Biochemist: This site asks a binder to cover exposed hydrophobic side chains on helices while satisfying the glutamates and lysines beside them. The target is a DUF1330 domain-containing protein from Bacteroidota, and the binder is a nanobody, each numbered sequentially along its chain.

The target sequence is: MQLIQILLPLYNNQKEPFAQTVFNEIQQELTEKFGGITSFSRAPATGLWKENEEKTVKDEIIIYEVMAETLDRNWWQHYKAILEKTFRQEEILIRAWEIQVL

The starting nanobody is: DVQLVESGGGLVQPGGSLRLSCAASGFTSSLKDMGWFRQAPGKEREFIGAIYLGLGVEYYAISERGRFTISRDNSKNTLYLQMNSLRPEDTAVYYCAASRRILIDPDPRSSDVYWGQGTLVTVSS

Computed backbone of the complex, before any changes:
């Protein structure tokens, strides 16, 4: 089993929220493809990362998690590109690791 | 139960431009992706790009170099492929495809994918 985690920004660079319909569409797609989704939509995480050597950028994020039997890298590569264009980000962080489900 | 009809193919000189259209009809509400493929003589079908209909976002094959642009007219249920700076190696049959899933599977056994008849584009001096 693979656990795949997707970290998405809640706000654009002008601190304006992305539309809820965007998140609804993503949740629907992941639910349909993977049969279920775990989301941290009620208590969003805060992410901090360094934009350059002198500056750290703070973003509020939402985390979606799905499980899959295998990691379809071709599908995720395309979906990652869709998300990057949707949120106007150079990179959307998607992580995956092997798990056992008891 | 989806039908796709391509149009706009033809003969064009190198360096020219051409816009292909794909009209979709039937049960189109189930579709997630619409996109374009091409097949040159003696070669395998090659993905060009698609639009993810749920978010209205186009994406392209990694090898695509920016000469082709995909767009859609929602009011007419029509997909377009704008091709610029055409070269003889772009000569191919161009196919419209639609899928009930993201990433259009070119496998002919896939029940999730619908194909148009294709339209021939010839780039010749």
């Amino acid at each position: 089993m693979q656990l795949i985690q997707i970290l998405l920004p809640l706000y654009n660079n002008q601190k304006e929220p992305f539309a809820q319909t965007v998140f609804n569409e993503i949740q629907q797609e992941l639910t349909e493809k993977f049969g279920g989704i775990t989301s941290f939509s009620r208590a969003p995480a805060t992410g901090l990362w360094k934009e350059n050597e002198e500056k750290t950028v703070k973003d509020e994020i939402i985390i979606y998690e799905v499980m899959a039997e295998t990691l379809d890298r071709n599908w995720w590569q395309h979906y990652k590109a869709i998300l990057e264009k949707t949120f106007r980000q150079e990179e959307i962080l998607i992580r995956a690791w092997e798990i056992q489900v008891l | 139960d989806v039908q796709l009809v391509e149009s706009g193919g033809g003969l064009v000189q190198p360096g020219g431009s051409l816009r292909l259209s794909c009209a979709a009809s039937g049960f189109t509400s189930s579709l997630k992706d619409m996109g374009w493929f091409r097949q040159a003589p003696g070669k395998e079908r090659e993905f060009i790009g698609a639009i993810y209909l749920g978010l209205g976002v186009e994406y392209y094959a990694i090898s695509e170099r920016g000469r082709f642009t995909i767009s859609r007219d929602n009011s007419k249920n029509t997909l377009y492929l704008q091709m610029n700076s055409l070269r003889p190696e772009d000569t191919a049959v161009y196919y419209c495809a639609a899928s009930r899933r993201i990433l259009i599977d070119p496998d002919p056994r896939s029940s999730d994918v619908y194909w148009g008849q294709g339209t021939l584009v010839t780039v010749s001096s």

How do they meet?

Structural biologist: Every structure and outcome here comes from a prediction, with no binding measurements behind it. In the binder's CDR1, K32 forms salt bridges with target E29 and E32. In CDR2, Y52 hydrogen-bonds to target E25 and E29, E58 pairs with target K85, and L55, V57 and Y59 cover a surface including target V22, H78 and I82. In CDR3, I102 and L103 sit around target W75. This design is the current lead until a variant outranks it.

Biochemist: In the first round, does the Y52I+L55S variant still hold onto the target as well as before?

Structural biologist: No, it is predicted to hold on less well, and it has no reliable placement. Isoleucine cannot make tyrosine's hydrogen bonds to target E25 and E29, and serine offers target V22 less nonpolar surface than leucine. Either loss could matter.

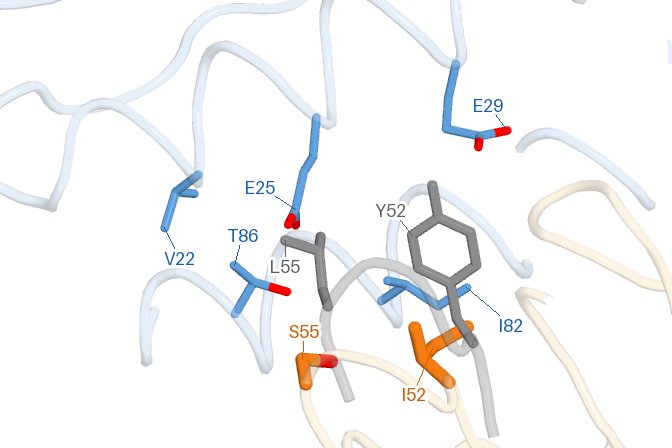
Y52I+L55S near target V22, E25, E29 and I82, with old side chains gray, new ones orange and target residues blue. Here and below, any dashes link polar atoms that lie close in one sampled model; the text goes by what most predictions agree on, which may be fewer bonds.

Biochemist: Does V57T+Y59A leave affinity intact?

Structural biologist: No, predicted affinity drops sharply, and the docking becomes uncertain. Both original residues touch target I82, with valine also reaching K85 and tyrosine H78. Adding a hydroxyl at one position while removing a ring at the other probably spoils that cover.

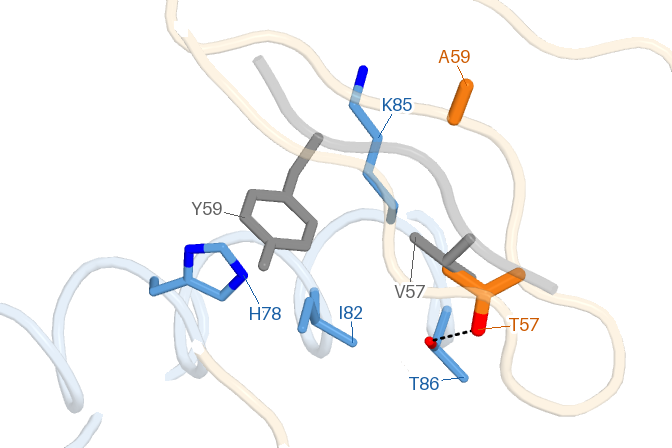
V57T+Y59A beside target H78, I82, K85 and T86.

Biochemist: What happens to binding in the L103M variant?

Structural biologist: It is predicted to stay about level. Methionine keeps leucine's contacts with target N74 and H78 but loses W75, while binder V57 picks up target T86. A flexible nonpolar chain seems an adequate substitute, but it is not carried forward.

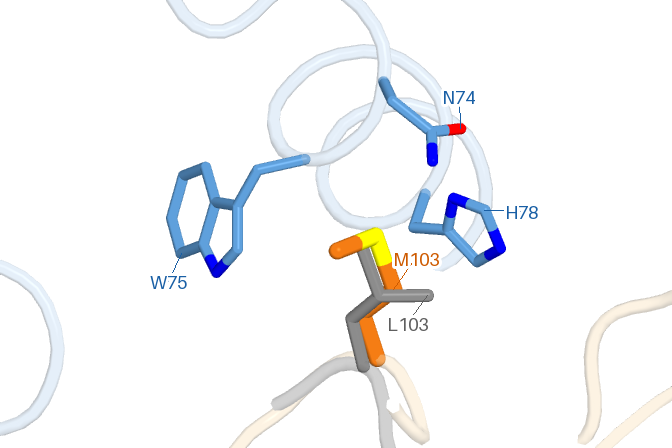
L103M beside target N74, W75 and H78.

Biochemist: If the current lead acquires G54P+L103F, which way does binding move?

Structural biologist: Upward in the prediction, so this becomes the current lead. Proline rests against target E25, which glycine only grazes, and may also stiffen CDR2. Phenylalanine merely brushes target H78, giving up leucine's broader packing. Binder I102 gains target I82, while binder E58 loses its salt bridge. This round alone cannot divide the credit.

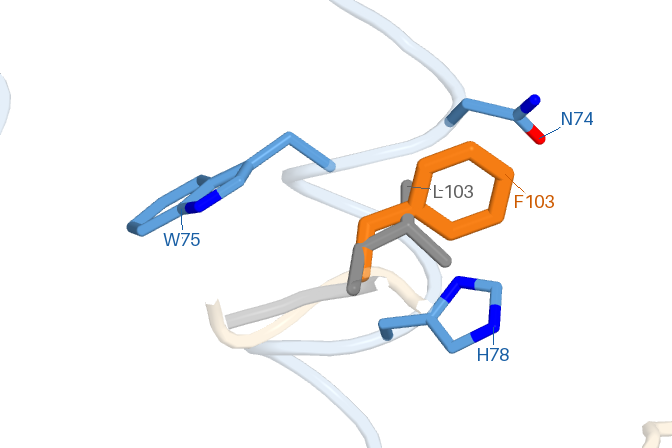
L103F with target N74, W75 and H78.

Biochemist: What is the expected affinity change for K32H+V57N?

Structural biologist: A large predicted decrease, with no dependable pose. Histidine is shorter than lysine and mostly neutral, so it is unlikely to keep the salt bridges to target E29 and E32. Asparagine puts a polar amide where valine lies against target K85 and T86.

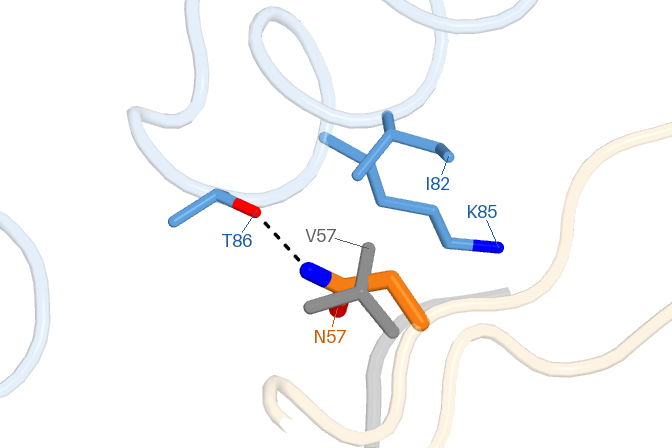
V57N near target I82, K85 and T86.

Biochemist: What would you expect L55I+Y59G to do to binding strength, if anything?

Structural biologist: I would expect it to weaken binding. The nanobody shifts: residue 55 leaves target V22, E25 and T86 for K85, and glycine retains only a trace of tyrosine's contact with target H78. Binder Y52 loses its hydrogen bonds to the glutamates. New contacts, including a hydrogen bond from binder D33 to target H78, apparently fail to compensate.

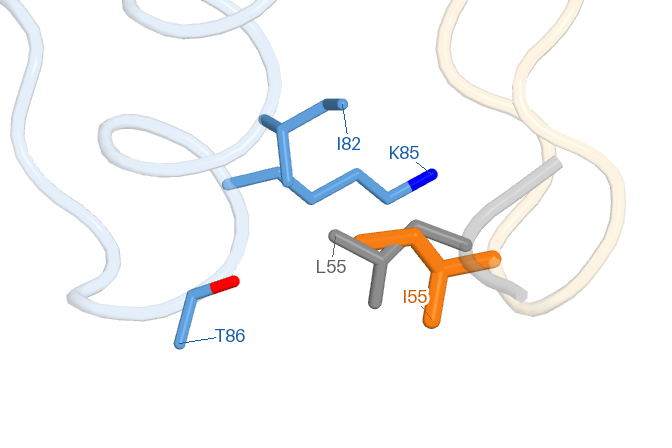
L55I near target I82, K85 and T86, with the old binder laid onto the new pose.

Biochemist: Does the E58D+I102S variant hold on as well as the current lead?

Structural biologist: No, its modelled grip is weaker. Aspartate gains a salt bridge and a backbone hydrogen bond with target K85, but serine makes no lasting contact where isoleucine nestles among target E29, W75, Y79 and I82. My inference is that the lost hydrophobic packing outweighs the added charge pair.

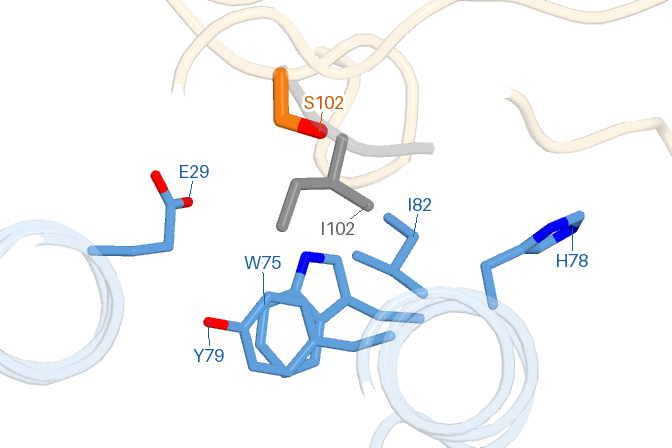
I102S among target E29, W75, H78, Y79 and I82.

Biochemist: Is affinity intact after F103D?

Structural biologist: No, computed affinity falls steeply. Aspartate actually touches target H78 more than phenylalanine does, so the contacts do not explain this. One possibility is the cost of partly shielding a negative charge from water.

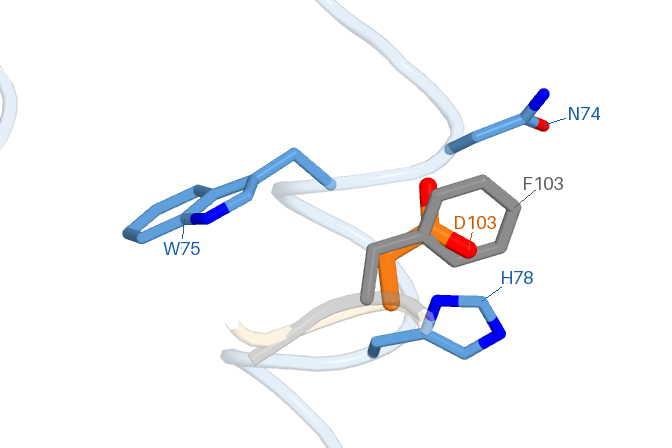
F103D beside target N74, W75 and H78.

Biochemist: What happens to binding with P54G+S111G?

Structural biologist: It is predicted to go down a long way. Residue 54 loses most of its contact with target E25, although binder E58 regains its salt bridge. Binder residue 111 has no persistent target contact in either form. Both glycines could loosen their loops, and this pair does not separate their effects.

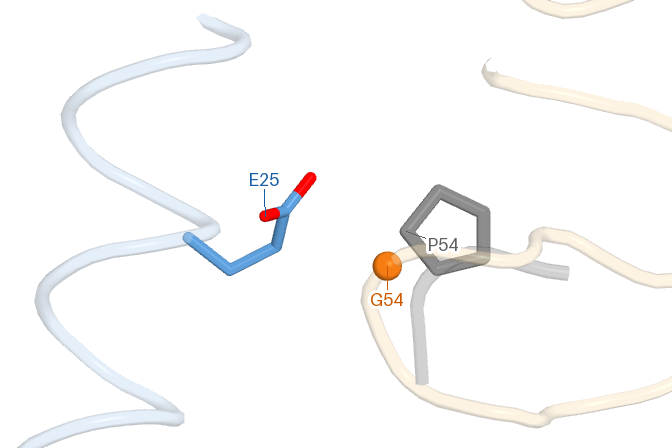
P54G next to target E25.

Biochemist: Suppose the current lead acquires L55Y. Where does binding move?

Structural biologist: Far downward in the prediction, and the complex has no trustworthy arrangement. Leucine fits between target V22, E25 and T86. A rigid ring tipped with a hydroxyl may be too long and too polar for that space.

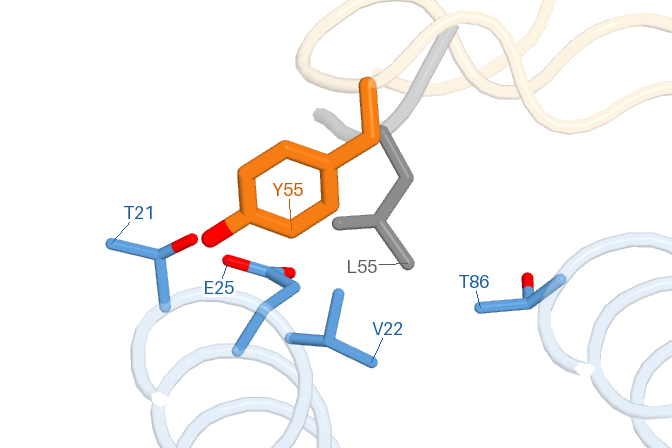
L55Y near target T21, V22, E25 and T86, with the variant laid onto the earlier design's pose.

Biochemist: What affinity change is expected for V57E+Y59H?

Structural biologist: A large decrease is expected, again without a clear pose. Glutamate might seem a partner for target K85, but it replaces valine's nonpolar contact with that residue and T86. Histidine is smaller and more polar than the tyrosine spanning target H78, A81 and I82. Either mutation could be responsible.

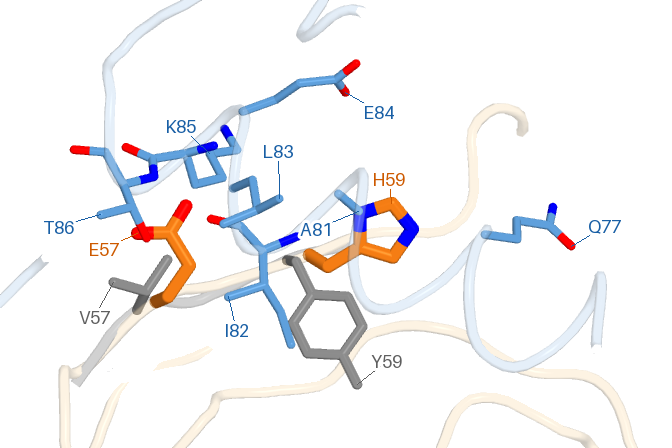
V57E+Y59H near target A81, I82, E84, K85 and T86, with the variant laid onto the earlier design's pose.

Biochemist: What, if anything, should F103T do to binding strength?

Structural biologist: Essentially nothing, by the prediction. Threonine lightly touches target N74, W75 and H78, whereas phenylalanine only skims H78. The ring apparently supplies little that a small neutral residue cannot, and the current lead stays.

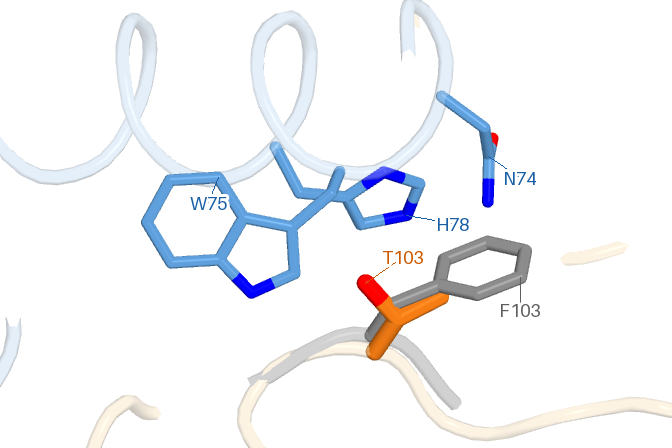
F103T beside target N74, W75 and H78.

Biochemist: Does the Y59N variant hold on as well as before?

Structural biologist: No, it is predicted to hold on far less well. Tyrosine's packing across target H78, A81 and I82 gives way to a glancing contact with K85, and binder Y52 loses its hydrogen bond to target E25. This mutation isolates position 59 and suggests that its broad ring helps seat CDR2 on the helix.

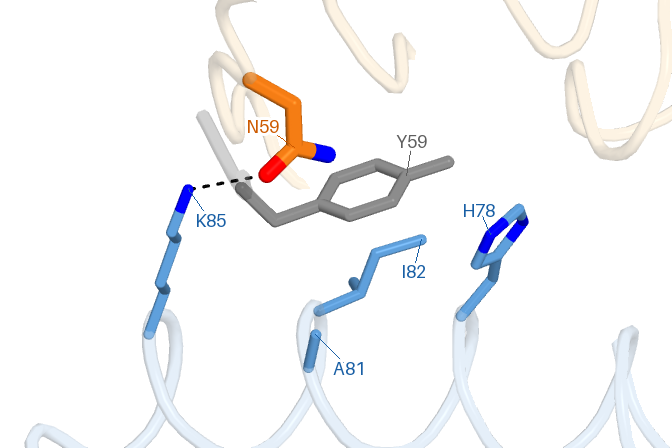
Y59N with target H78, A81, I82 and K85.

Biochemist: Does E58Q+F103S preserve affinity?

Structural biologist: Yes, predicted affinity is about the same, and neither mutation is kept. Glutamine, like the glutamate before it, hardly reaches target K85, so that charge seems dispensable here. Serine hydrogen-bonds to target N74 and contacts W75 and H78, while binder V57 loses target T86. An added hydrogen bond need not bring a net gain, since its partners also give up bonds to water.

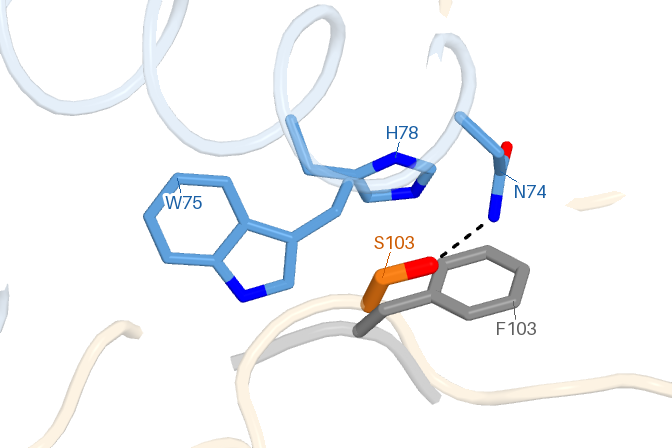
F103S beside target N74, W75 and H78.

Biochemist: What becomes of binding in the Y52R variant?

Structural biologist: It goes down sharply in the prediction, leaving the placement unresolved. Arginine looks complementary to target E25 and E29, but tyrosine hydrogen-bonds to both while laying its ring against target I82. Positive charge apparently cannot replace that combination of shape and bonding.

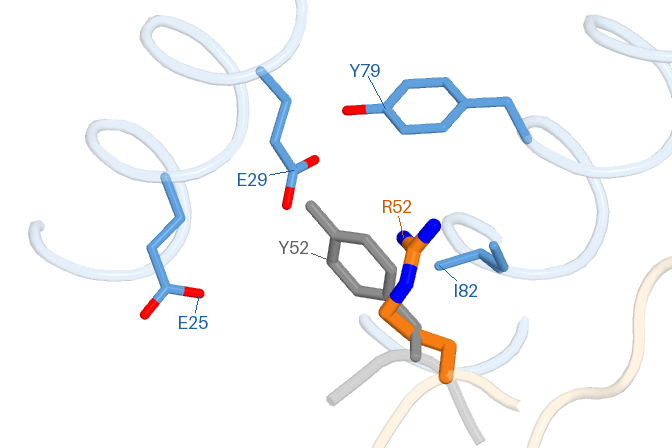
Y52R among target E25, E29, Y79 and I82.

Biochemist: If the current lead takes on L55F, which direction does binding go?

Structural biologist: Downward, as modelled. Phenylalanine keeps leucine's contacts with target V22, E25 and T86 and adds I26 and I82, although binder V57 loses target T86. The contacts alone do not explain the decline. Together with L55Y, it suggests that an aromatic ring fits here only at some cost.

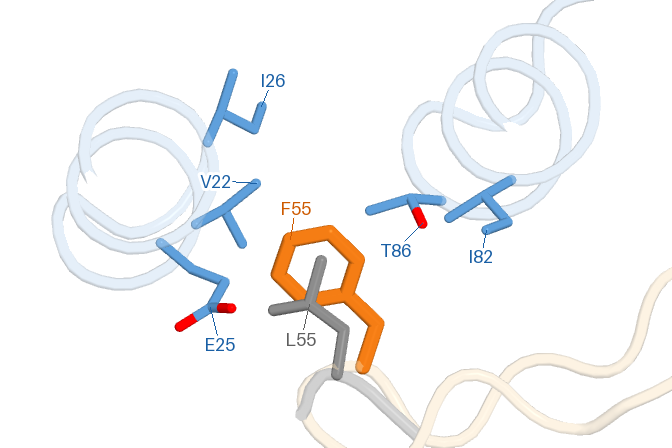
L55F among target V22, E25, I26, I82 and T86.

Biochemist: What is the expected affinity change for F103L?

Structural biologist: A large predicted increase, making this the current lead. Where phenylalanine scarcely meets target H78, leucine forms a backbone hydrogen bond to it. Binder I104 also settles against that histidine, and binder K32 and Y52 both pack against target E29. Since the new bond uses the backbone, leucine probably helps by letting CDR3 sit more favorably.

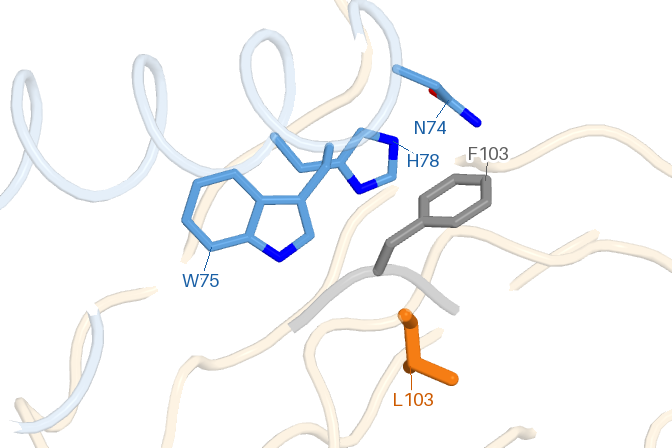
F103L beside target N74, W75 and H78.

Biochemist: What would you expect P106S to do to binding strength?

Structural biologist: I would expect it to weaken binding greatly, so the proline stays. Neither residue makes steady contact with the target, yet binder L103 loses its hydrogen bond to target H78, and binder Y59 loses target A81. Proline may hold CDR3 in shape from outside the interface.

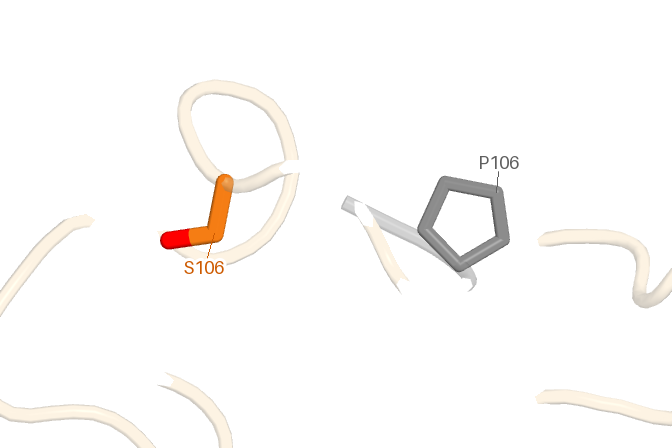
P106S with the old binder laid onto the new pose and no target residue close enough to draw.

Biochemist: Which design ranks highest overall?

Structural biologist: The lead that emerges from F103L: DVQLVESGGGLVQPGGSLRLSCAASGFTSSLKDMGWFRQAPGKEREFIGAIYLPLGVEYYAISERGRFTISRDNSKNTLYLQMNSLRPEDTAVYYCAASRRILIDPDPRSSDVYWGQGTLVTVSS

Its predicted binding is far better than the start's. Position 103 is back to leucine, so G54P is the only remaining difference, which isolates the proline as the source of that overall gain.

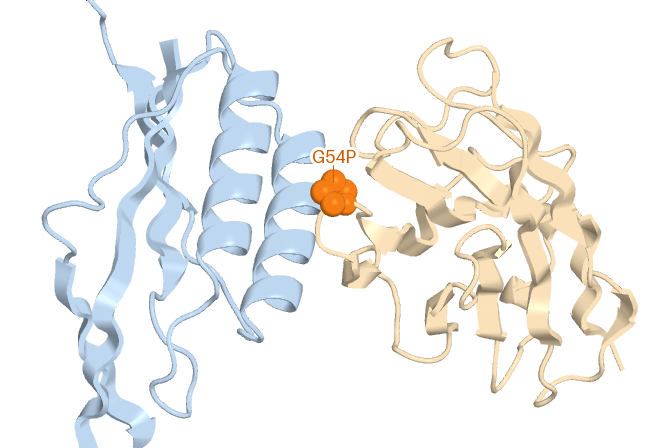
The final complex, with the target pale blue, the binder pale orange and the G54P side chain as orange spheres.

Biochemist: So what does this target want from a binder?

Structural biologist: The predictions favor tyrosine at binder position 52, bonding to target E25 and E29 while covering I82, and another at binder position 59, lying across target H78, A81 and I82. At binder position 55 they prefer leucine to either aromatic tried. They also favor prolines at 54 and 106, probably for loop shape.

Binder K32 supplies a positive charge for target E29 and E32, binder V57 a small nonpolar surface against target K85, and binder I102 a hydrophobic side chain among target W75, Y79 and I82. All look worth keeping, though the evidence comes only from paired mutations. Binder position 58 seems more tolerant, and 103 favors leucine, with methionine comparable in the starting background.

The predictions argue against aspartate at 103, arginine at 52, rings at 55, shrinking the tyrosine at 59, and swapping the loop prolines for flexible residues.